Q: The target is Spore-associated protein A from Actinoplanes.

Target sequence: MAAAAAIATVVVDVAPASAGAYGCAGVAVDSDTITRGGRTLGWLTFYWDSASGDNCAVMVKNGDVLPGRVPMQVAIHQAEAPYRTVQDPGNYTWYAGPVKVDGRNKCVWANGHIDGVGGVIDDHCG

Starting minibinder: MKFELNLEWTNEEDFKKLVELKKSVLEDFKKAGKTEEEGKKFFLELAKELTGIYLTYQHKKRFQ

This is the structural model for those sequences.
């Protein structure tokens, strides 16, 4: 009875950043790897969910490089009417987000920072 | 380049400046005979630096 549980537990924990687990649905369609001095500080990842028509973004911290709580922000923006912006600024130990806007038939951008270093994903138009 | 840095965060106004900056950079690169891809690369590096400056400043104001 104990042997069956160990394999499933290991597999479930292995890929949280790439699977959209941070509350973003759909498929990761772009990312910006945020670096300082040749070290990766974190990842800004941008999603498209065809079921909802949403774009979604999340900023995930590389805890091996930036341990503890650091200033972080992710934001997502419609680049045309109605120009909605949603943001999540904070001091986080793991990730900022998710942030979502309707992406159907409009261009959407995301940006943010981690520990003062900026990231930008521009011009995803649907 | 005629980009005025405004350290007071307003989501719509500050984002519109980035969109306007992209248009200006691409137009300048086109006039200089450079490719659209070269202009996009230059824009993204500049936008990342400006985003870092703007959002770090606003973060410190919000969470001091």
């Amino acid at each position: 009875m104990a042997a069956a549980a160990a394999i499933a537990t290991v597999v479930v924990d292995v890929a949280p950043a790439s699977a959209g687990a941070y509350g973003c649905a759909g498929v990761a369609v772009d990312s910006d790897t945020i670096t300082r001095g040749g070290r990766t500080l974190g990842w800004l990842t941008f999603y498209w969910d065809s079921a909802s028509g949403d774009n979604c973004a999340v900023m995930v911290k590389n805890g091996d490089v930036l341990p503890g709580r650091v200033p972080m922000q992710v934001a997502i923006h419609q680049a045309e009417a109605p120009y909605r912006t949603v943001q999540d600024p904070g001091n986080y130990t793991w990730y900022a987000g998710p942030v979502k806007v309707d992406g159907r038939n409009k261009c959407v951008w995301a940006n943010g920072h981690i520990d003062g270093v900026g990231g930008v994903i521009d011009d995803h138009c649907g | 380049m005629k980009f005025e840095l405004n350290l007071e965060w307003t989501n719509e106004e500050d984002f519109k400046k980035l969109v306007e900056l992209k248009k200006s950079v691409l137009e300048d690169f086109k006039k200089a005979g450079k490719t659209e891809e070269e202009g996009k690369k230059f824009f993204l590096e500049l936008a990342k630096e400006l985003t870092g400056i703007y959002l770090t400043y606003q973060h410190k104001k919000r969470f001091q």

All structures and binding outcomes here are predicted, not measured.

What happens when the binder takes L18F, L44F and L55F?

A: The modelled interaction gets much weaker. Originally, binder L18 in helix 1 rests on target W109, while in helix 2, L44 meets target V120 and D122, and L55 meets target Q73, G112 and H113. The variant has no reliable placement. The rings may be too bulky, but no single edit can be blamed.

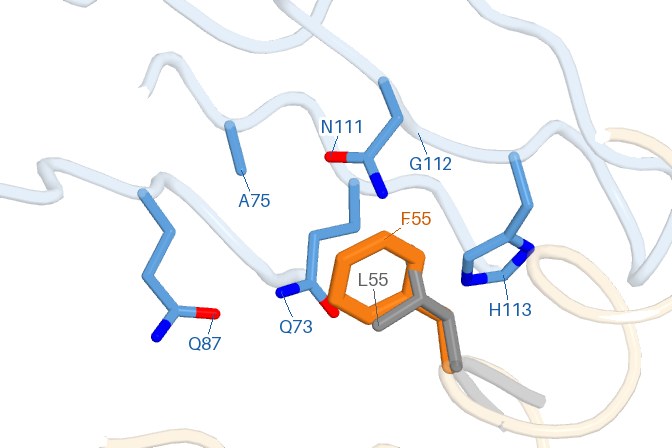
L55F is shown with the old side chain gray, the new one orange, and target residues including Q73, G112 and H113 blue. The close-ups each come from a single predicted structure, whose polar contacts are dashed; the discussion ignores those that don't recur across predictions.

Q: What about E12W, K16A and L18F?

A: These greatly weaken the modelled interaction. Binder E12 and K16, in helix 1, both lie against target Y83 beforehand; where their replacements sit is uncertain. L18F recurs, which casts suspicion on it without isolating it.

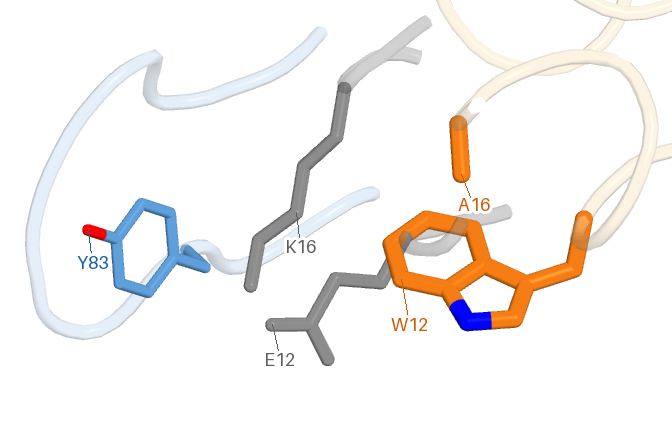
E12W and K16A are overlaid on the earlier pose beside target Y83.

Q: And L55V alone?

A: The modelled interaction becomes far weaker, with no dependable pose. Valine is shorter than leucine and branches nearer the backbone, so it may fail to reach target Q73, G112 and H113.

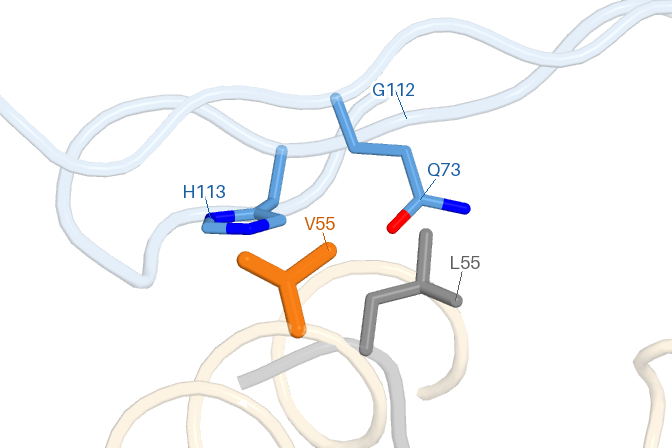
L55V is overlaid on the earlier pose near target Q73, G112 and H113.

Q: How do E12S, K22Q and G52M fare?

A: Much weaker is the prediction, and the binder's placement is unresolved. Binder E12 originally touches target Y83, and K22 lies on target W109 while forming salt bridges with D122 and D123, which neutral glutamine cannot make. Binder G52 grazes target G116 and G118, perhaps leaving little room for methionine.

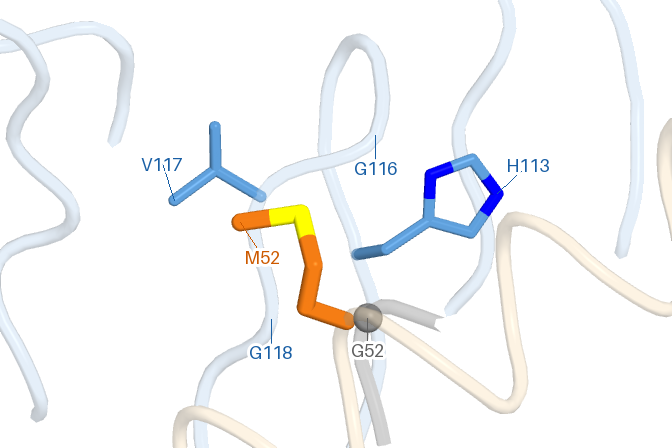
G52M is overlaid on the earlier pose near target G116 and G118.

Q: What do F43L and F63H do?

A: The modelled interaction weakens sharply. In helix 2, binder F43 contacts target W109, and F63 covers target P89 and G90. No clear pose emerges, but a smaller side chain and a more polar ring plausibly offer less nonpolar contact.

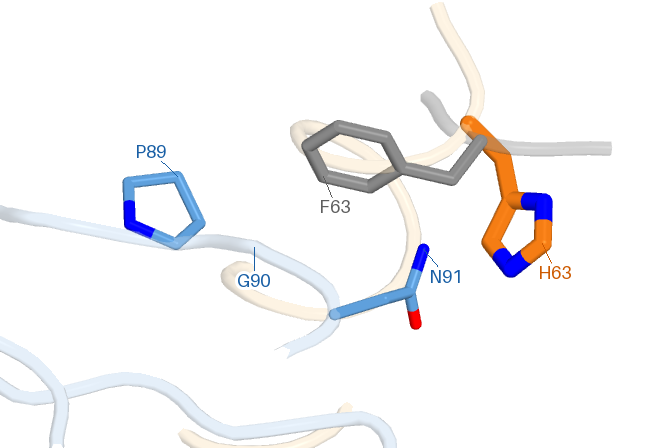
F63H is overlaid on the earlier pose near target P89, G90 and N91.

Q: What comes of F15E, T51N and L55M?

A: A far weaker modelled interaction, with no settled arrangement. Binder F15, in helix 1, sits against target H77, A79 and W109, where burying a charge could be costly. Binder T51, on target N111 and G112, changes together with nearby L55, so the causes are entangled.

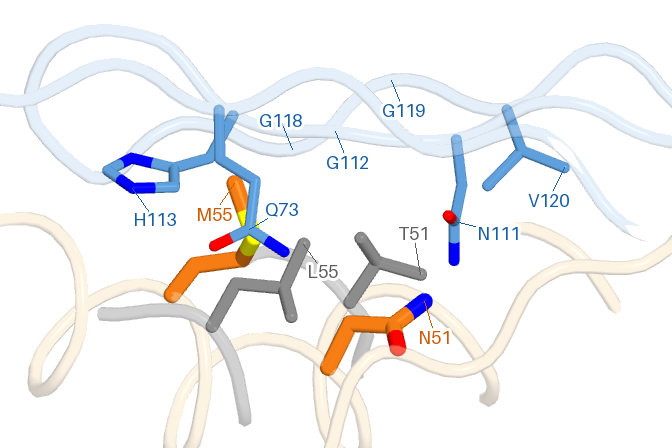
L55M and T51N are overlaid on the earlier pose near target Q73, N111 and G112.

Q: And W9R with G52T?

A: The modelled interaction is much weaker. Binder W9, in a loop, only brushes target Q87, and G52 likewise skims target G116 and G118. With the new contacts unknown, crowding at 52 and a disturbed binder fold are both possible.

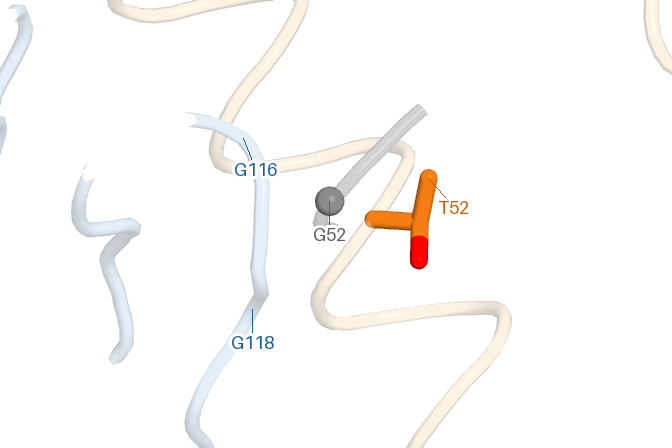
G52T is overlaid on the earlier pose near target G116 and G118.

Q: How about A47S and T51Q?

A: Together they leave the modelled interaction far weaker and the pose uncertain. Binder A47 lightly touches target V120, and T51 fits against target N111 and G112. This stretch of helix 2 may lie too close to the target for added polarity or length.

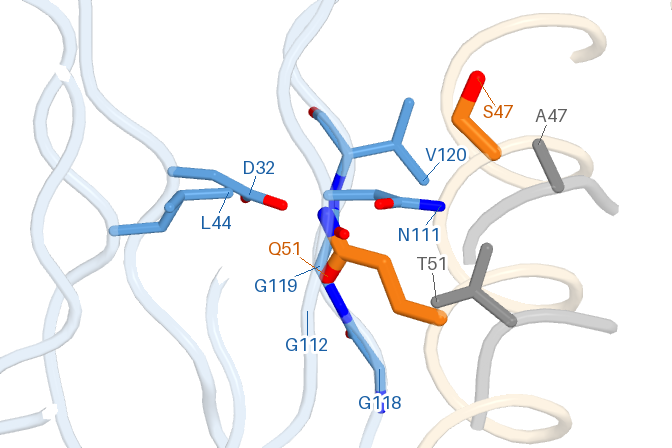
T51Q and A47S are overlaid on the earlier pose near target N111, G112 and V120.

Q: What does G39A do?

A: The modelled interaction gets weaker, and the pose becomes unreliable. Binder G39, in helix 2, has no lasting contact with the target, so contacts don't explain this.

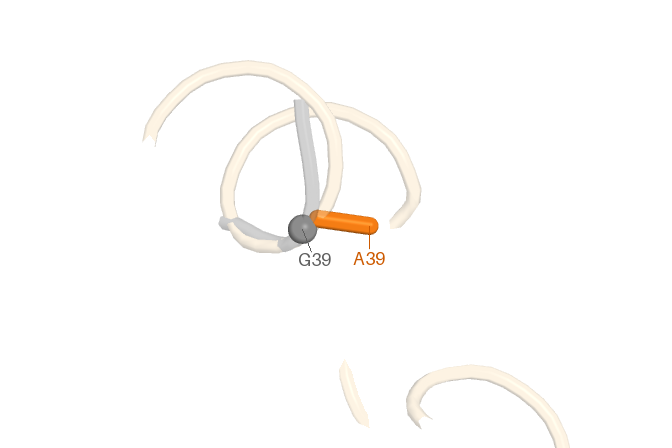
G39A is shown with no target residue near enough to draw.

Q: And N11S with F63M?

A: They make the modelled interaction much weaker, without a trustworthy placement. Binder N11, in helix 1, has no consistent target partner. Losing the flat ring over target P89 and G90 is a plausible cause, though not isolated.

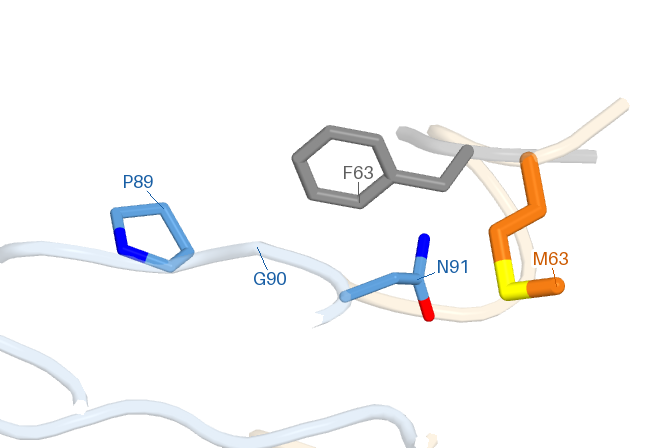
F63M is shown near target P89, G90 and N91.

Q: What about F15L by itself?

A: The modelled interaction weakens. Leucine stays hydrophobic but may cover target H77, A79 and W109 less well; the pose is too uncertain to tell.

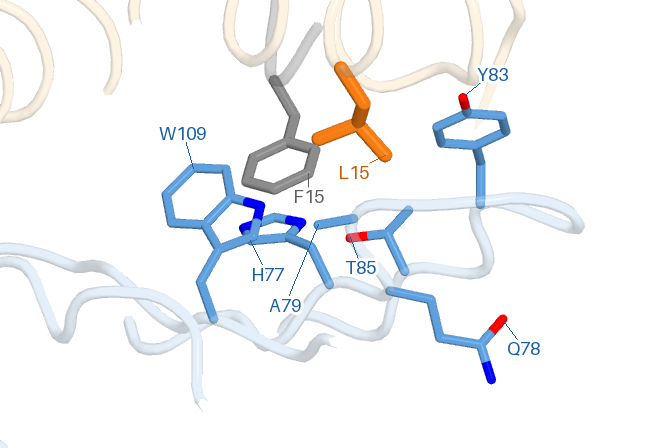
F15L is shown near target H77, A79 and W109.

Q: How does the trial of F15P, L55A and F63Y turn out?

A: The modelled interaction is far weaker, with no clear docking. Proline may distort helix 1 beside target W109, alanine has little reach toward target Q73 and H113, and tyrosine adds a hydroxyl near target P89. Any could contribute.

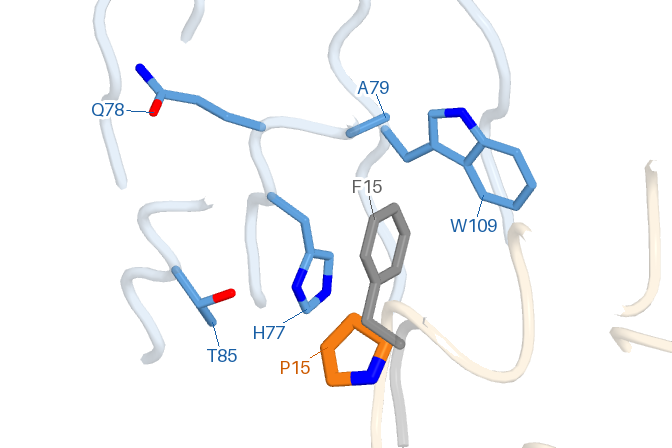
F15P is overlaid on the earlier pose near target H77, A79 and W109.

Q: What about N11I, L55M and R62K?

A: The modelled interaction gets much stronger, and all three edits enter the working design, until now the starting sequence. Binder I11 reaches target H77 and Q87, where asparagine had no steady contact. M55 keeps leucine's partners and adds target N111, while K62 stays on target P89. Elsewhere, binder K48 gains target G118, binder Y54 hydrogen-bonds to target N111, and binder E12 and K16 leave target Y83.

New hydrophobic surface at 11 and methionine's flexibility may both help, but neither is isolated, and L55M also appeared in an earlier losing combination.

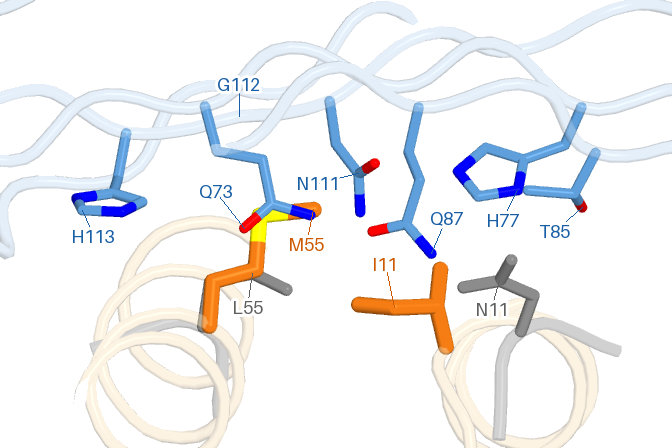
L55M and N11I are shown with target Q73, H77, Q87 and N111.

Q: What does L18M do to that working design?

A: It strengthens the modelled interaction and is kept. In this design, both leucine and methionine only graze target W109 and N111, and binder Y54 loses its hydrogen bond to target N111. The contacts don't account for the gain.

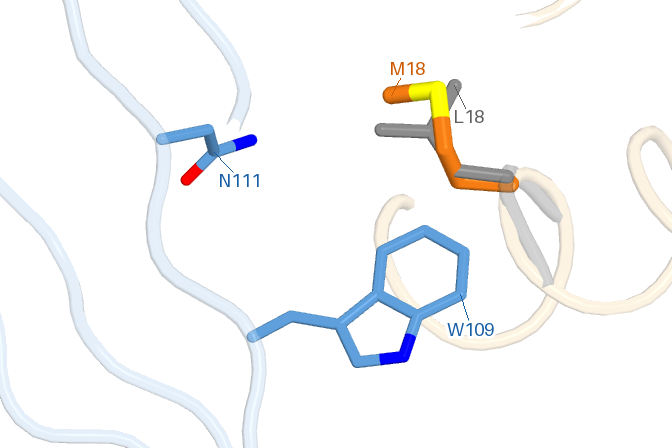
L18M is shown beside target W109 and N111.

Q: And I11F, G39A and T51N?

A: The modelled interaction becomes much weaker, so these are dropped. Binder I11 now touches target H77, T85 and Q87, but F11 retains only Q87. Binder A39 still has no stable contact. N51 keeps threonine's hydrogen bond to target N111, adds others to the backbone of target G112 and G119, and shifts packing from G112 to V120. Binder K48 loses target G118. The extra hydrogen bonds may not repay the lost packing, and G39A was already unfavorable alone.

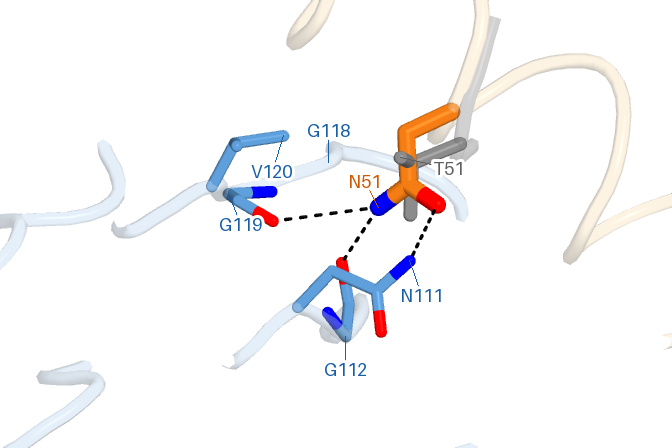
T51N is shown with target N111, G112, G119 and V120.

Q: How do F15L and V19L fare?

A: They weaken the modelled interaction, and neither is kept. Binder L15 holds target H77 and W109 but loses A79. Binder position 19 moves from target W109 to A79, and binder K22 also slips off W109. Poorer coverage of that tryptophan is a likely cost.

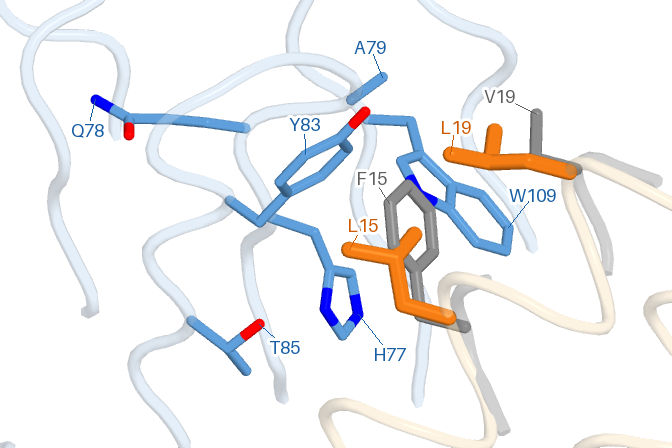
F15L and V19L are shown with target H77, A79 and W109.

Q: What about D14Y and F15I?

A: The modelled interaction gets stronger, and both join the working design. Binder Y14 brushes target N111, whereas aspartate had no regular partner. I15 keeps target H77 and W109 and trades A79 for Y83. Binder V19 picks up target A79 and binder E12 regains target Y83, although binder T51 loses its hydrogen bond to target N111. Given leucine's results, shape may matter more than aromaticity at 15, but D14Y could supply the gain.

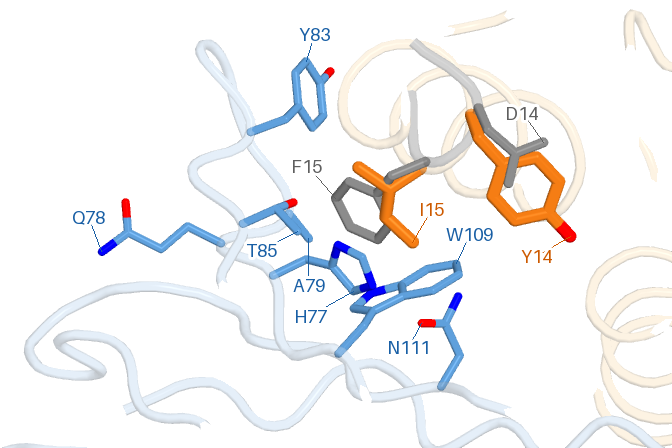
F15I and D14Y are shown with target H77, Y83, W109 and N111.

Q: And K48M?

A: The modelled interaction weakens greatly, so lysine stays. Binder K48, in helix 2, lies along target G118, G119 and V120 and forms a salt bridge with target D32. Methionine gives no reliable pose; it has similar reach but no charge, suggesting the salt bridge matters.

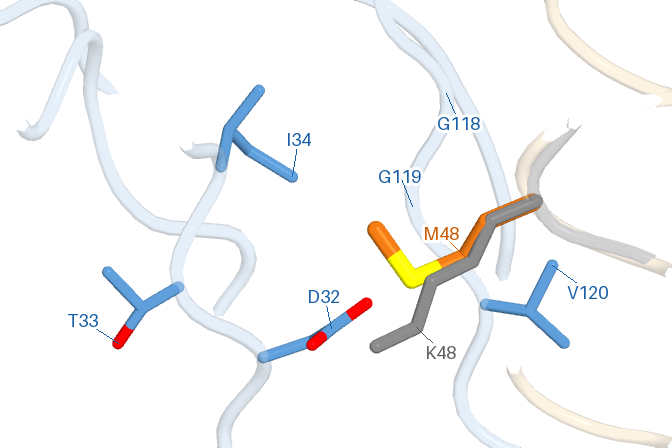
K48M is overlaid on the earlier pose near target D32, G119 and V120.

Q: Which design is best overall?

A: The working design carrying N11I, D14Y, F15I, L18M, L55M and R62K. Its modelled interaction is much stronger than the start's, and its interface is confidently predicted.

Final sequence: MKFELNLEWTIEEYIKKMVELKKSVLEDFKKAGKTEEEGKKFFLELAKELTGIYMTYQHKKKFQ

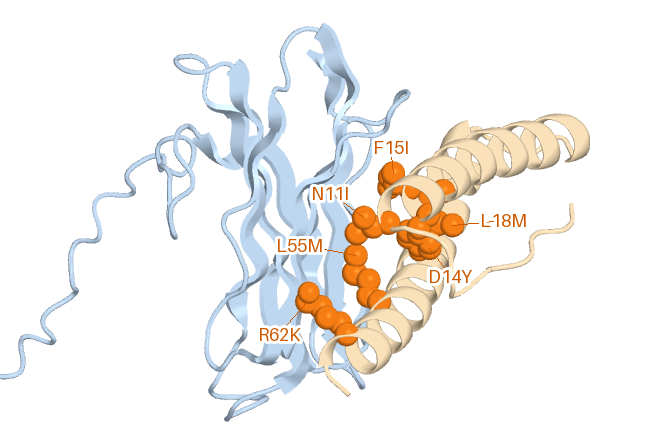
The final complex shows the target in pale blue, the binder in pale orange and the changed side chains as orange spheres.

Q: What does this target want from a binder?

A: Along helix 1, the predictions favor aliphatic side chains: I11 on target H77, T85 and Q87, and I15, M18 and V19 around target W109, joined by binder F43 from helix 2. Binder E12 and K16 rest on target Y83. Positive charges are favored opposite the aspartates, with binder K22 meeting target D122 and D123, and binder K48 meeting target D32.

Along helix 2, they favor nonpolar L44 and A47 on target V120, compact T51 and flexible M55 over target N111 and G112, and H59 hydrogen-bonding to target N91. Binder K62 and aromatic F63 cover target P89.

They argue against removing the charge at binder position 48, shortening 55, or using leucine at 15 or alanine at 39. Phenylalanine at 11 or 18, amides at 51, larger residues at 52 and replacements for F63 also look unfavorable, though that evidence comes only from combined edits.